# Side-chain replacements in a minibinder against a DUF302 protein

The site on this DUF302 domain-containing protein from Actinomycetes posed a problem of mixed chemistry. Small alanines lay among glutamates and arginines on a helical surface, flanked by loops and strands with accessible backbone. A binder had to cover the nonpolar patches without leaving the neighbouring polar groups deprived of both water and partners.

Target sequence: MDAYADPDGELGIGTVVHGDFDEVVERTRAAIAEGGFGVLTEIDVTATLRDKLGREIERLLILGACNPAFAAEALDASRDVSLVMPCNVVVREDPALGADAVRVVAMSPAAMGRMAGVAGLGDLMGRAEEMMRGIIGSLE

Starting minibinder, 67 residues: SEKERVERLKRFLEKLLKRMEKHPGDKFYFEQIRDIIEKLSKRYKNKKELKDLFEEIERKIEEALSQ

Predicted starting complex, target first:
Amino acid sequence: MDAYADPDGELGIGTVVHGDFDEVVERTRAAIAEGGFGVLTEIDVTATLRDKLGREIERLLILGACNPAFAAEALDASRDVSLVMPCNVVVREDPALGADAVRVVAMSPAAMGRMAGVAGLGDLMGRAEEMMRGIIGSLE
Amino acid sequence: SEKERVERLKRFLEKLLKRMEKHPGDKFYFEQIRDIIEKLSKRYKNKKELKDLFEEIERKIEEALSQ
Repeated sequence: MDAYADPDGELGIGTVVHGDFDEVVERTRAAIAEGGFGVLTEIDVTATLRDKLGREIERLLILGACNPAFAAEALDASRDVSLVMPCNVVVREDPALGADAVRVVAMSPAAMGRMAGVAGLGDLMGRAEEMMRGIIGSLE
Repeated sequence: SEKERVERLKRFLEKLLKRMEKHPGDKFYFEQIRDIIEKLSKRYKNKKELKDLFEEIERKIEEALSQ
């Protein structure tokens, strides 16, 4: 069920993966690795909100994925692309889906390229978009 | 059910083992797979059906990273 997914999918490339949360996280990491990306950052939003505010939310993990060759090429075009890198891949529970399904949504590289507005990035972001769609699609 | 989860993970590990053959010498890839397998095997260490798969994958990771 996709009741509160990103509008039109413009910001994200998403799917629903069956499995428990921890299993889906590791399957997602494997898909990222298979696609030639590495996970450079990890933010456990659930733990952070609990630890800092005492607030409970559903499990939500942000993985910062980066393909080093693509990153180098993008930075050569403009250092300001660092404002939209690495590409976040969000793994989260969704109360609407029940216990055995997990949302996985990656930031669209094409959308990032449009927001960055740097001339000449279109081909690179398009190739990154195809790779990310393949990564997310392998989880379906 | 628990049986469905084990079968799903078994299929994933079998596919992973085949995919690892596509990455000869890729230490960046194998370091990530090592971390993934360490977490999965710890979580599922009591599932006898998966034990041989974990051990085979771990052996191949060690071979790839020792070169």

All structures and binding effects described here came from computation, not experiment. Each step compared a variant with the running best, initially the starting design, and replacements were carried forward only where stated.

## Step 1: p.Phe12Tyr and p.Arg43Val

Binder Phe12, in helix 1, rested against target Arg27 and Ala30, while Arg43, in helix 2, formed salt bridges with target Asp20 and Asp22. Predicted affinity after both replacements stood far below that of the running best. No reliable bound structure emerged, and this step alone could not separate the added hydroxyl from the lost charge.

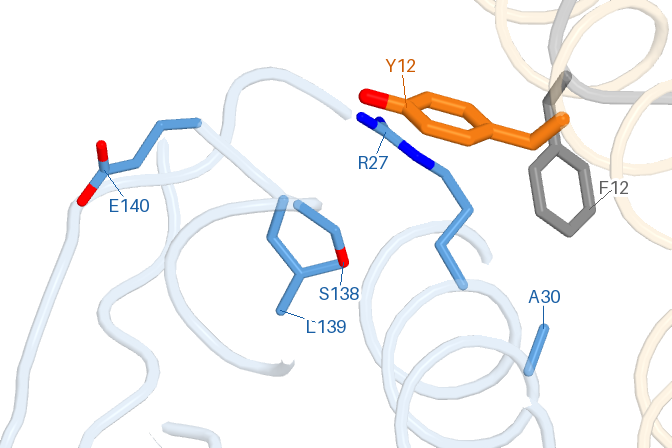
p.Phe12Tyr overlaid on the earlier pose near target Arg27, Ala30 and Ser138, with the old side chain gray, the new one orange and target residues blue. Throughout, dashed lines are the polar contacts of just the one model drawn; the text goes by what most predictions agree on, which may be fewer bonds.

## Step 2: p.Gln32Glu

Binder Gln32, in helix 2, contacted target Ala33 and hydrogen-bonded to the backbone of Phe37 and Val39. The replacement was computed to be unfavorable for binding, and its contacts were uncertain. Glutamate has a similar shape but lacks the amide donor, so it probably left a charge poorly satisfied beside the target backbone.

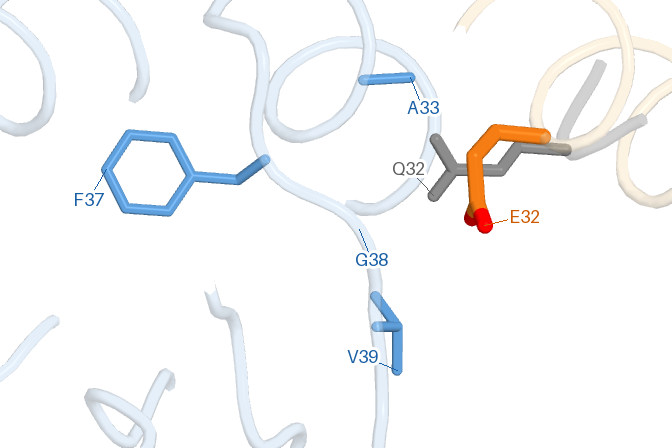
p.Gln32Glu beside target Ala33, Phe37, Gly38 and Val39.

## Step 3: p.Phe12Tyr

The binder ring lying on target Arg27 and Ala30 gained a hydroxyl, this time alone. The prediction marked this as strongly affinity-reducing. The complex could not be modelled reliably, but the result suggested that a polar group was poorly tolerated against alanine and the aliphatic stem of arginine.

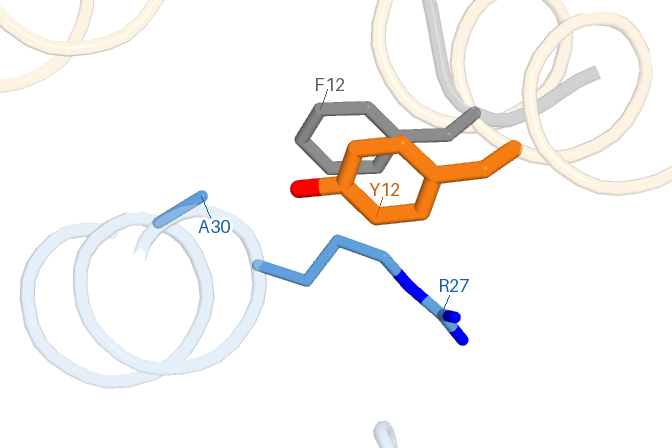
p.Phe12Tyr beside target Arg27 and Ala30.

## Step 4: p.Phe28His and p.Ile33Val

In binder helix 2, Phe28 lay against target Phe37 and Gly38, while Ile33 grazed target Ala33. With both replaced, predicted binding was greatly weakened relative to the running best, and no dependable arrangement was found. The more polar histidine may have covered the target less well, although a contribution from valine could not be excluded.

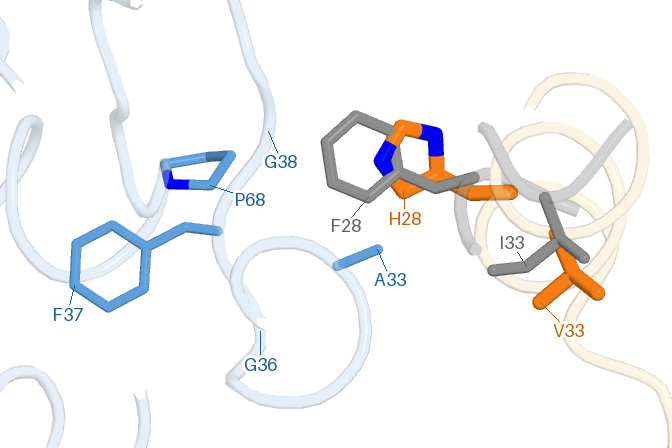
p.Phe28His and p.Ile33Val near target Ala33, Phe37, Gly38 and Pro68.

## Step 5: p.Arg8Met and p.Lys22Met

Binder Arg8, in helix 1, hydrogen-bonded to the backbone of target His18 and paired with Glu23, despite the nearby positive charge of target Arg27. Binder Lys22 had no persistent contact. Together, the replacements were expected to be detrimental to binding. New contacts were unresolved; methionine's inability to reproduce the polar bonds of Arg8 was one plausible cause.

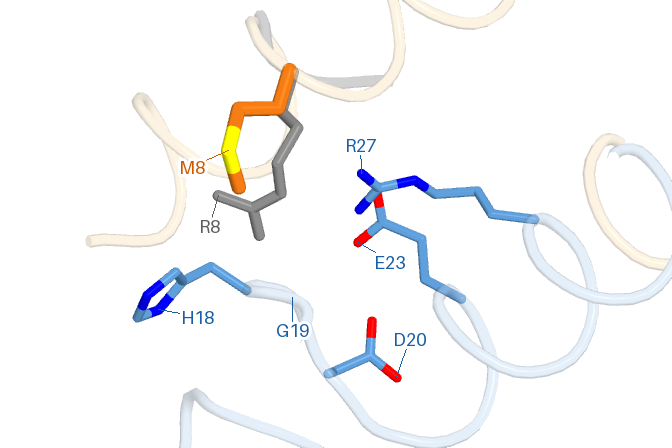
p.Arg8Met near target His18, Glu23 and Arg27.

## Step 6: p.Arg8Lys

Lysine kept the positive charge at the binder position that engaged target His18 and Glu23. Modelled affinity stood below that of the running best, with no trustworthy bound geometry. Charge alone therefore seemed insufficient, perhaps because arginine reaches farther and donates hydrogen bonds in several directions.

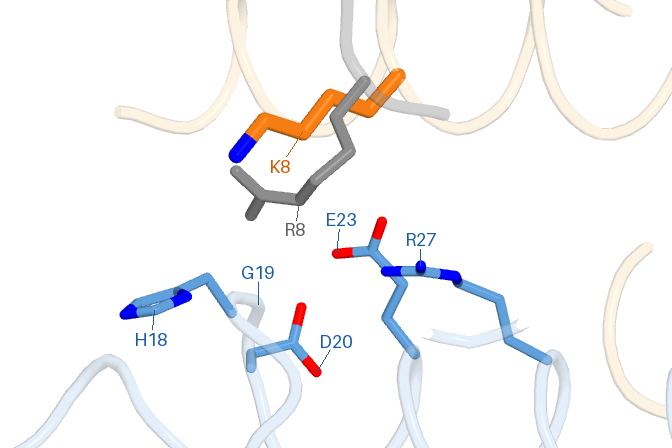
p.Arg8Lys near target His18, Glu23 and Arg27.

## Step 7: p.Lys39Tyr and p.Tyr44Arg

In binder helix 2, Lys39 lay against target Glu26 and near Arg29, while Tyr44 hydrogen-bonded to target Asp20. The pair was predicted to be highly unfavorable for binding. The binder could not be placed with confidence. Exchanging lysine for a bulky neutral ring beside glutamate may have mattered, but neither replacement was isolated.

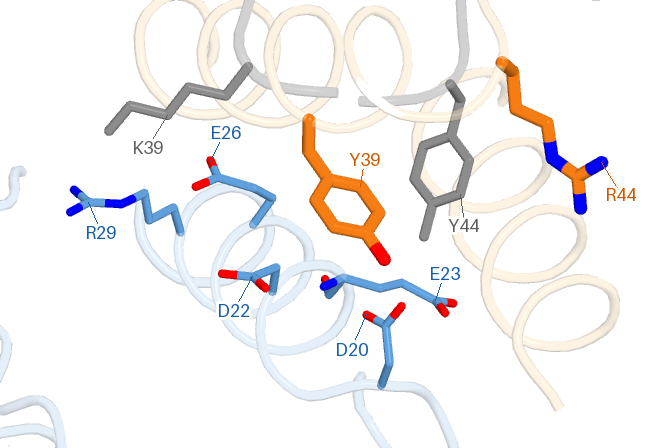
p.Lys39Tyr and p.Tyr44Arg overlaid on the earlier pose near target Asp20, Glu23, Glu26 and Arg29.

## Step 8: p.Ile36Val

Binder Ile36, midway along helix 2, sat against target Arg29 and Ala30. Removing one carbon was classed by the prediction as affinity-enhancing, and the variant became the running best. Val36 kept both contacts and added target Glu26, while binder Ile33 now met target Ala30. The smaller side chain probably let the helices settle closer together.

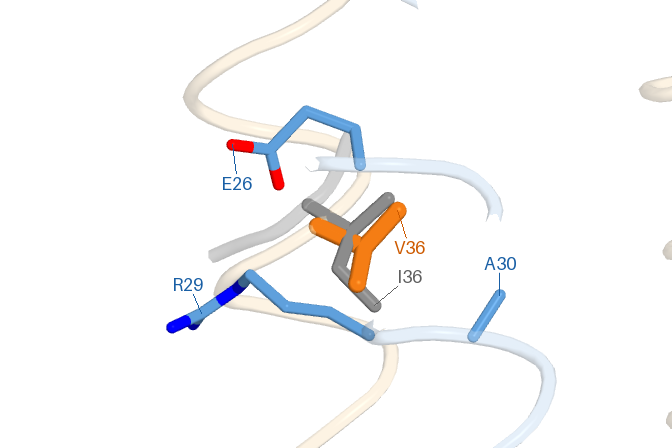
p.Ile36Val beside target Glu26, Arg29 and Ala30.

## Step 9: p.Phe12Gln and p.Asp35Lys

Binder Phe12 covered target Arg27 and Ala30, whereas Asp35, in helix 2, only brushed target Glu26. Computed binding was much weakened relative to the running best, and the interface was ill-defined. Loss of aromatic packing was a plausible cause, confounded here by the charge reversal.

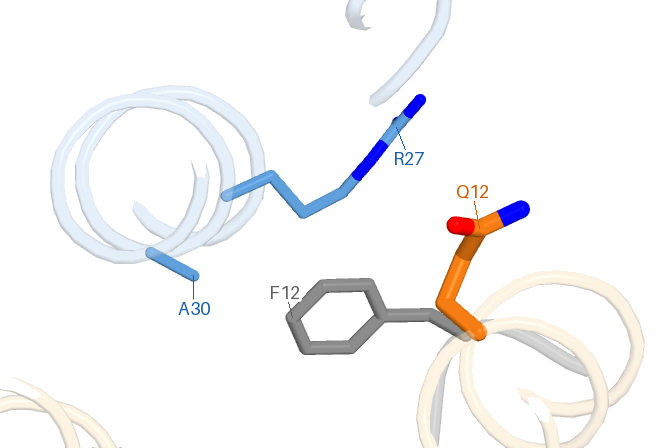
p.Phe12Gln overlaid on the earlier pose beside target Arg27 and Ala30.

## Step 10: p.Arg43Val

Binder Arg43 bridged to target Asp20 and Asp22. Its replacement alone was predicted to be detrimental relative to the running best. Valine made no lasting target contact, presumably because it lacked both the length and the charge to engage these carboxylates.

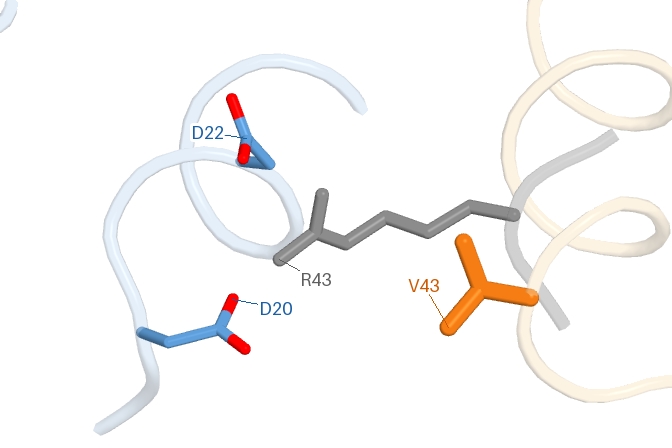
p.Arg43Val near target Asp20 and Asp22.

## Step 11: p.Phe12Gln

Only the binder ring over target Arg27 and Ala30 was exchanged. Predicted affinity stood far below that of the running best, and no credible complex resulted. Glutamine thus did not need the accompanying p.Asp35Lys to incur a large loss. Together with tyrosine, it suggested a preference for a wholly nonpolar side chain here.

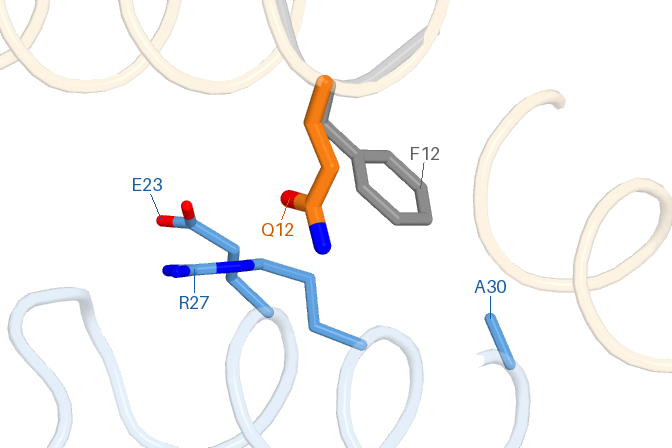
p.Phe12Gln overlaid on the earlier pose near target Glu23, Arg27 and Ala30.

## Step 12: p.Leu9Lys and p.Phe12Tyr

In binder helix 1, Leu9 had no stable target contact, while Phe12 met target Arg27 and Ala30. The combination was computed to be very unfavorable for binding and gave no reliable geometry. Since tyrosine alone had already incurred a large loss, little could be inferred about lysine.

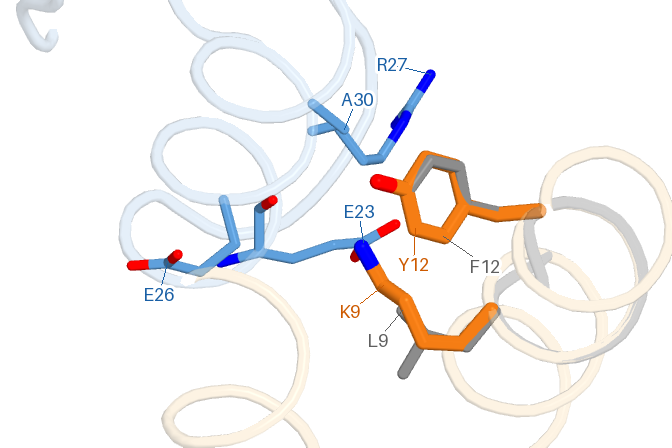
p.Leu9Lys and p.Phe12Tyr overlaid on the earlier pose near target Glu23, Glu26, Arg27 and Ala30.

## Step 13: p.Leu9His and p.Ile33Phe

Binder Leu9 lacked a regular partner on the target, and binder Ile33 rested on target Ala30. The prediction marked the pair as strongly affinity-reducing, leaving the new contacts undetermined. Phenylalanine may have crowded the closely apposed helices, or histidine may have disturbed the binder's own packing.

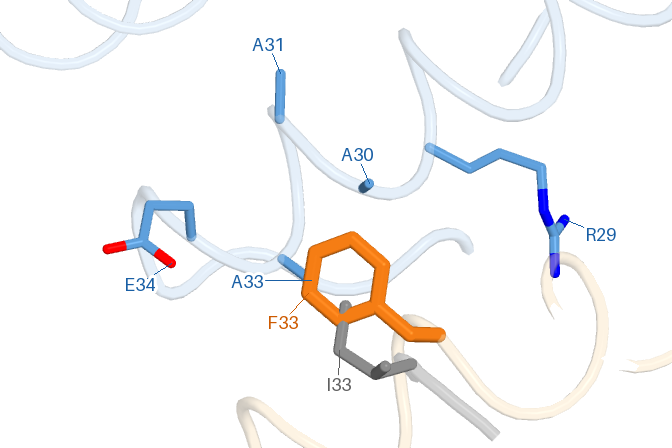
p.Ile33Phe overlaid on the earlier pose near target Ala30, Ala33 and Glu34.

## Step 14: p.Asp35Gln

Binder Asp35 made only glancing contact with target Glu26. With its charge removed, predicted binding was essentially unchanged, and the running best was retained. Glutamine touched Glu26 just as lightly, which suggested a peripheral position.

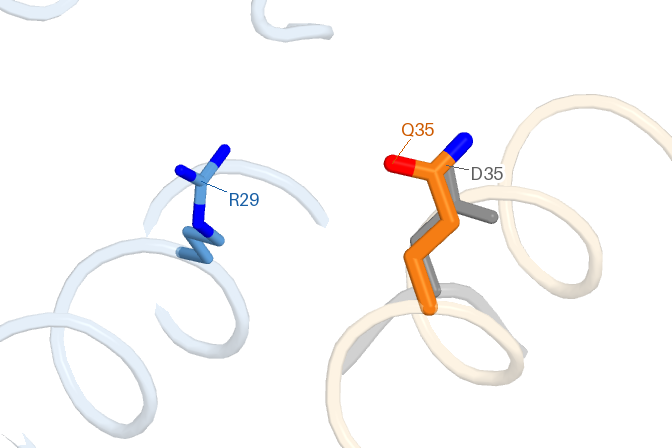
p.Asp35Gln near target Arg29.

## Step 15: p.Leu9Met and p.Arg19Gly

In binder helix 1, Leu9 made no consistent target contact and Arg19 leaned on target Glu34. The pair was predicted to be beneficial for binding, and both replacements joined Val36 in the running best.

Met9 reached target Glu23, whereas Gly19 scarcely met Glu34. Binder Arg5 and Lys39 gained salt bridges to target Glu23 and Glu26, respectively, and binder Leu40 gained contact with Glu23. In exchange, binder Arg8 lost its bridge to Glu23, Arg43 its packing against target Asp22, and Tyr44 its hydrogen bond to target Asp20. Flexible methionine may have encouraged this reorganization, but neither replacement could be credited separately.

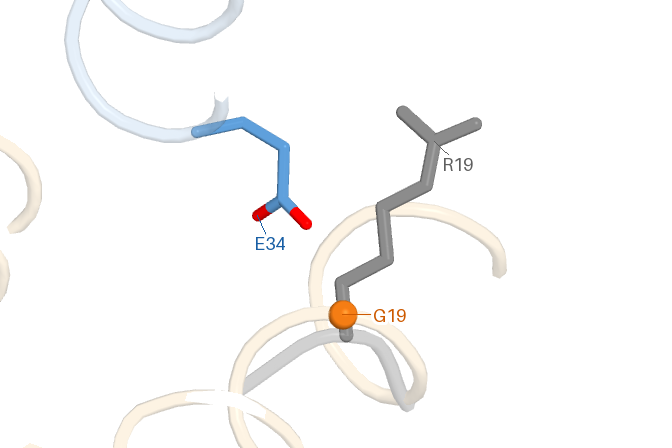
p.Arg19Gly near target Glu34.

## Step 16: p.His23Tyr and p.Tyr29Leu

Binder His23, in a loop, and Tyr29, in helix 2, both touched and hydrogen-bonded to target Glu34; Tyr29 also covered target Ala33. Computed affinity after the replacements stood far below that of the running best. The bound arrangement was uncertain, but altering both partners of Glu34 may have left its carboxylate poorly satisfied.

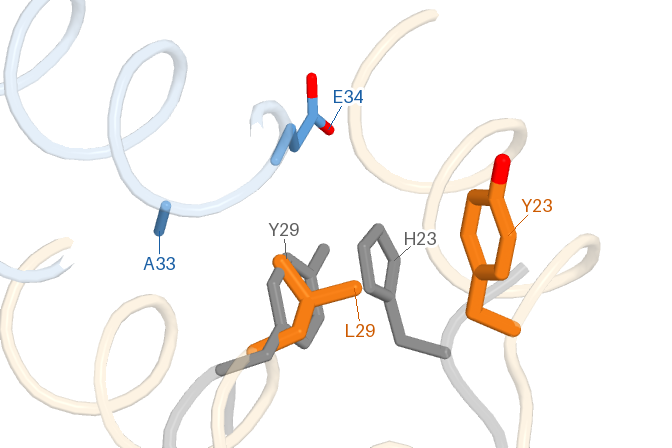
p.His23Tyr and p.Tyr29Leu near target Ala33 and Glu34.

## Step 17: p.Tyr29Trp

A larger aromatic replaced the binder tyrosine that spanned target Ala33 and Glu34. This was predicted to be highly unfavorable for binding. Trp29 retained only Ala33, and binder His23, Phe28 and Arg43 lost packing against target Glu34, Pro68 and Glu23, respectively. The indole apparently failed to reproduce tyrosine's fit and hydrogen bond, and may have shifted the wider interface.

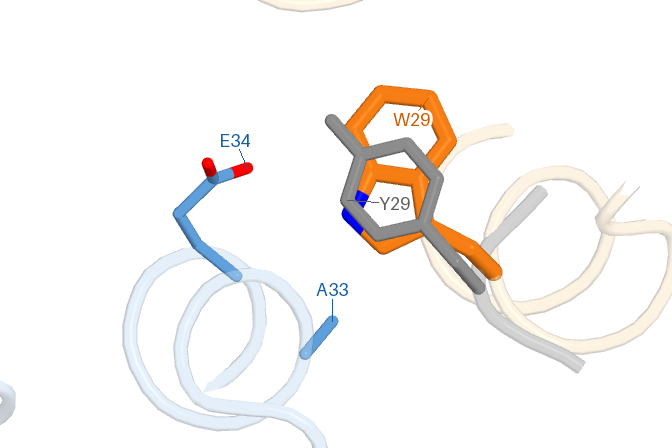
p.Tyr29Trp beside target Ala33 and Glu34.

## Step 18: p.Tyr44Phe

Binder Tyr44 by now lay against target Glu23 and hydrogen-bonded to it. Removing the hydroxyl was classed by the prediction as affinity-enhancing, and the replacement was kept. Phe44 preserved the packing, binder Arg5 gained packing against Glu23, and binder Arg8 met target Gly19 and regained its backbone bond to His18. The hydroxyl's bond may have been worth little in competition with water, while constraining the fit nearby.

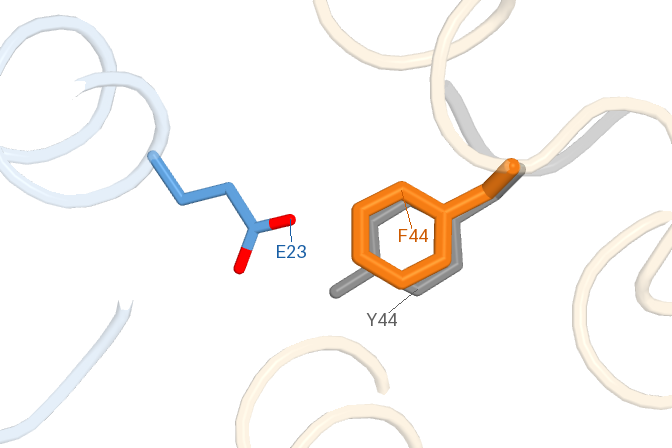
p.Tyr44Phe beside target Glu23.

## The design with p.Leu9Met, p.Arg19Gly, p.Ile36Val and p.Tyr44Phe

The highest-ranked variant carried these four replacements. Its interface was modelled with confidence, and its predicted binding was far better than that of the starting design.

Final sequence: SEKERVERMKRFLEKLLKGMEKHPGDKFYFEQIRDVIEKLSKRFKNKKELKDLFEEIERKIEEALSQ

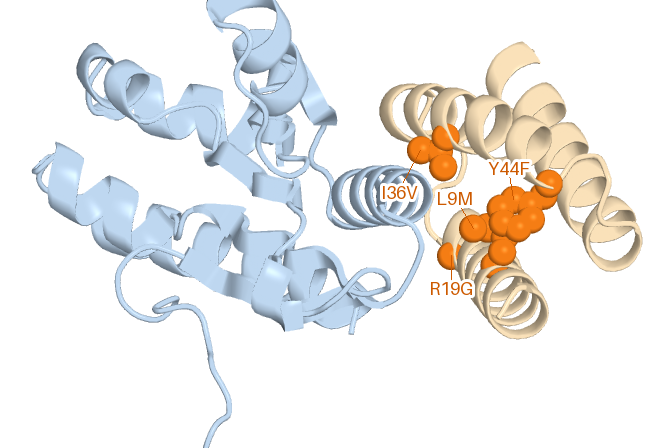
The final complex, with the target pale blue, the binder pale orange and side chains differing from the start as orange spheres.

The predictions favored a closely fitted nonpolar centre around target Ala30, formed by binder Phe12, Ile33 and the compact Val36. Beside it, they favored an amide at binder position 32 for the target backbone and tyrosine at 29 over target Ala33 and Glu34. Binder Phe28 and His23 completed this end, although each was varied only in a pair.

Toward the target's acidic stretch from Asp20 to Glu26, the predictions favored arginine at binder positions 8 and 43, with Arg5 and Lys39 supplying further salt bridges and Met9 and Phe44 lying against target Glu23. They argued against polar groups at binder position 12, a carboxylate at 32, tryptophan at 29, and shorter or uncharged substitutes for Arg8 and Arg43.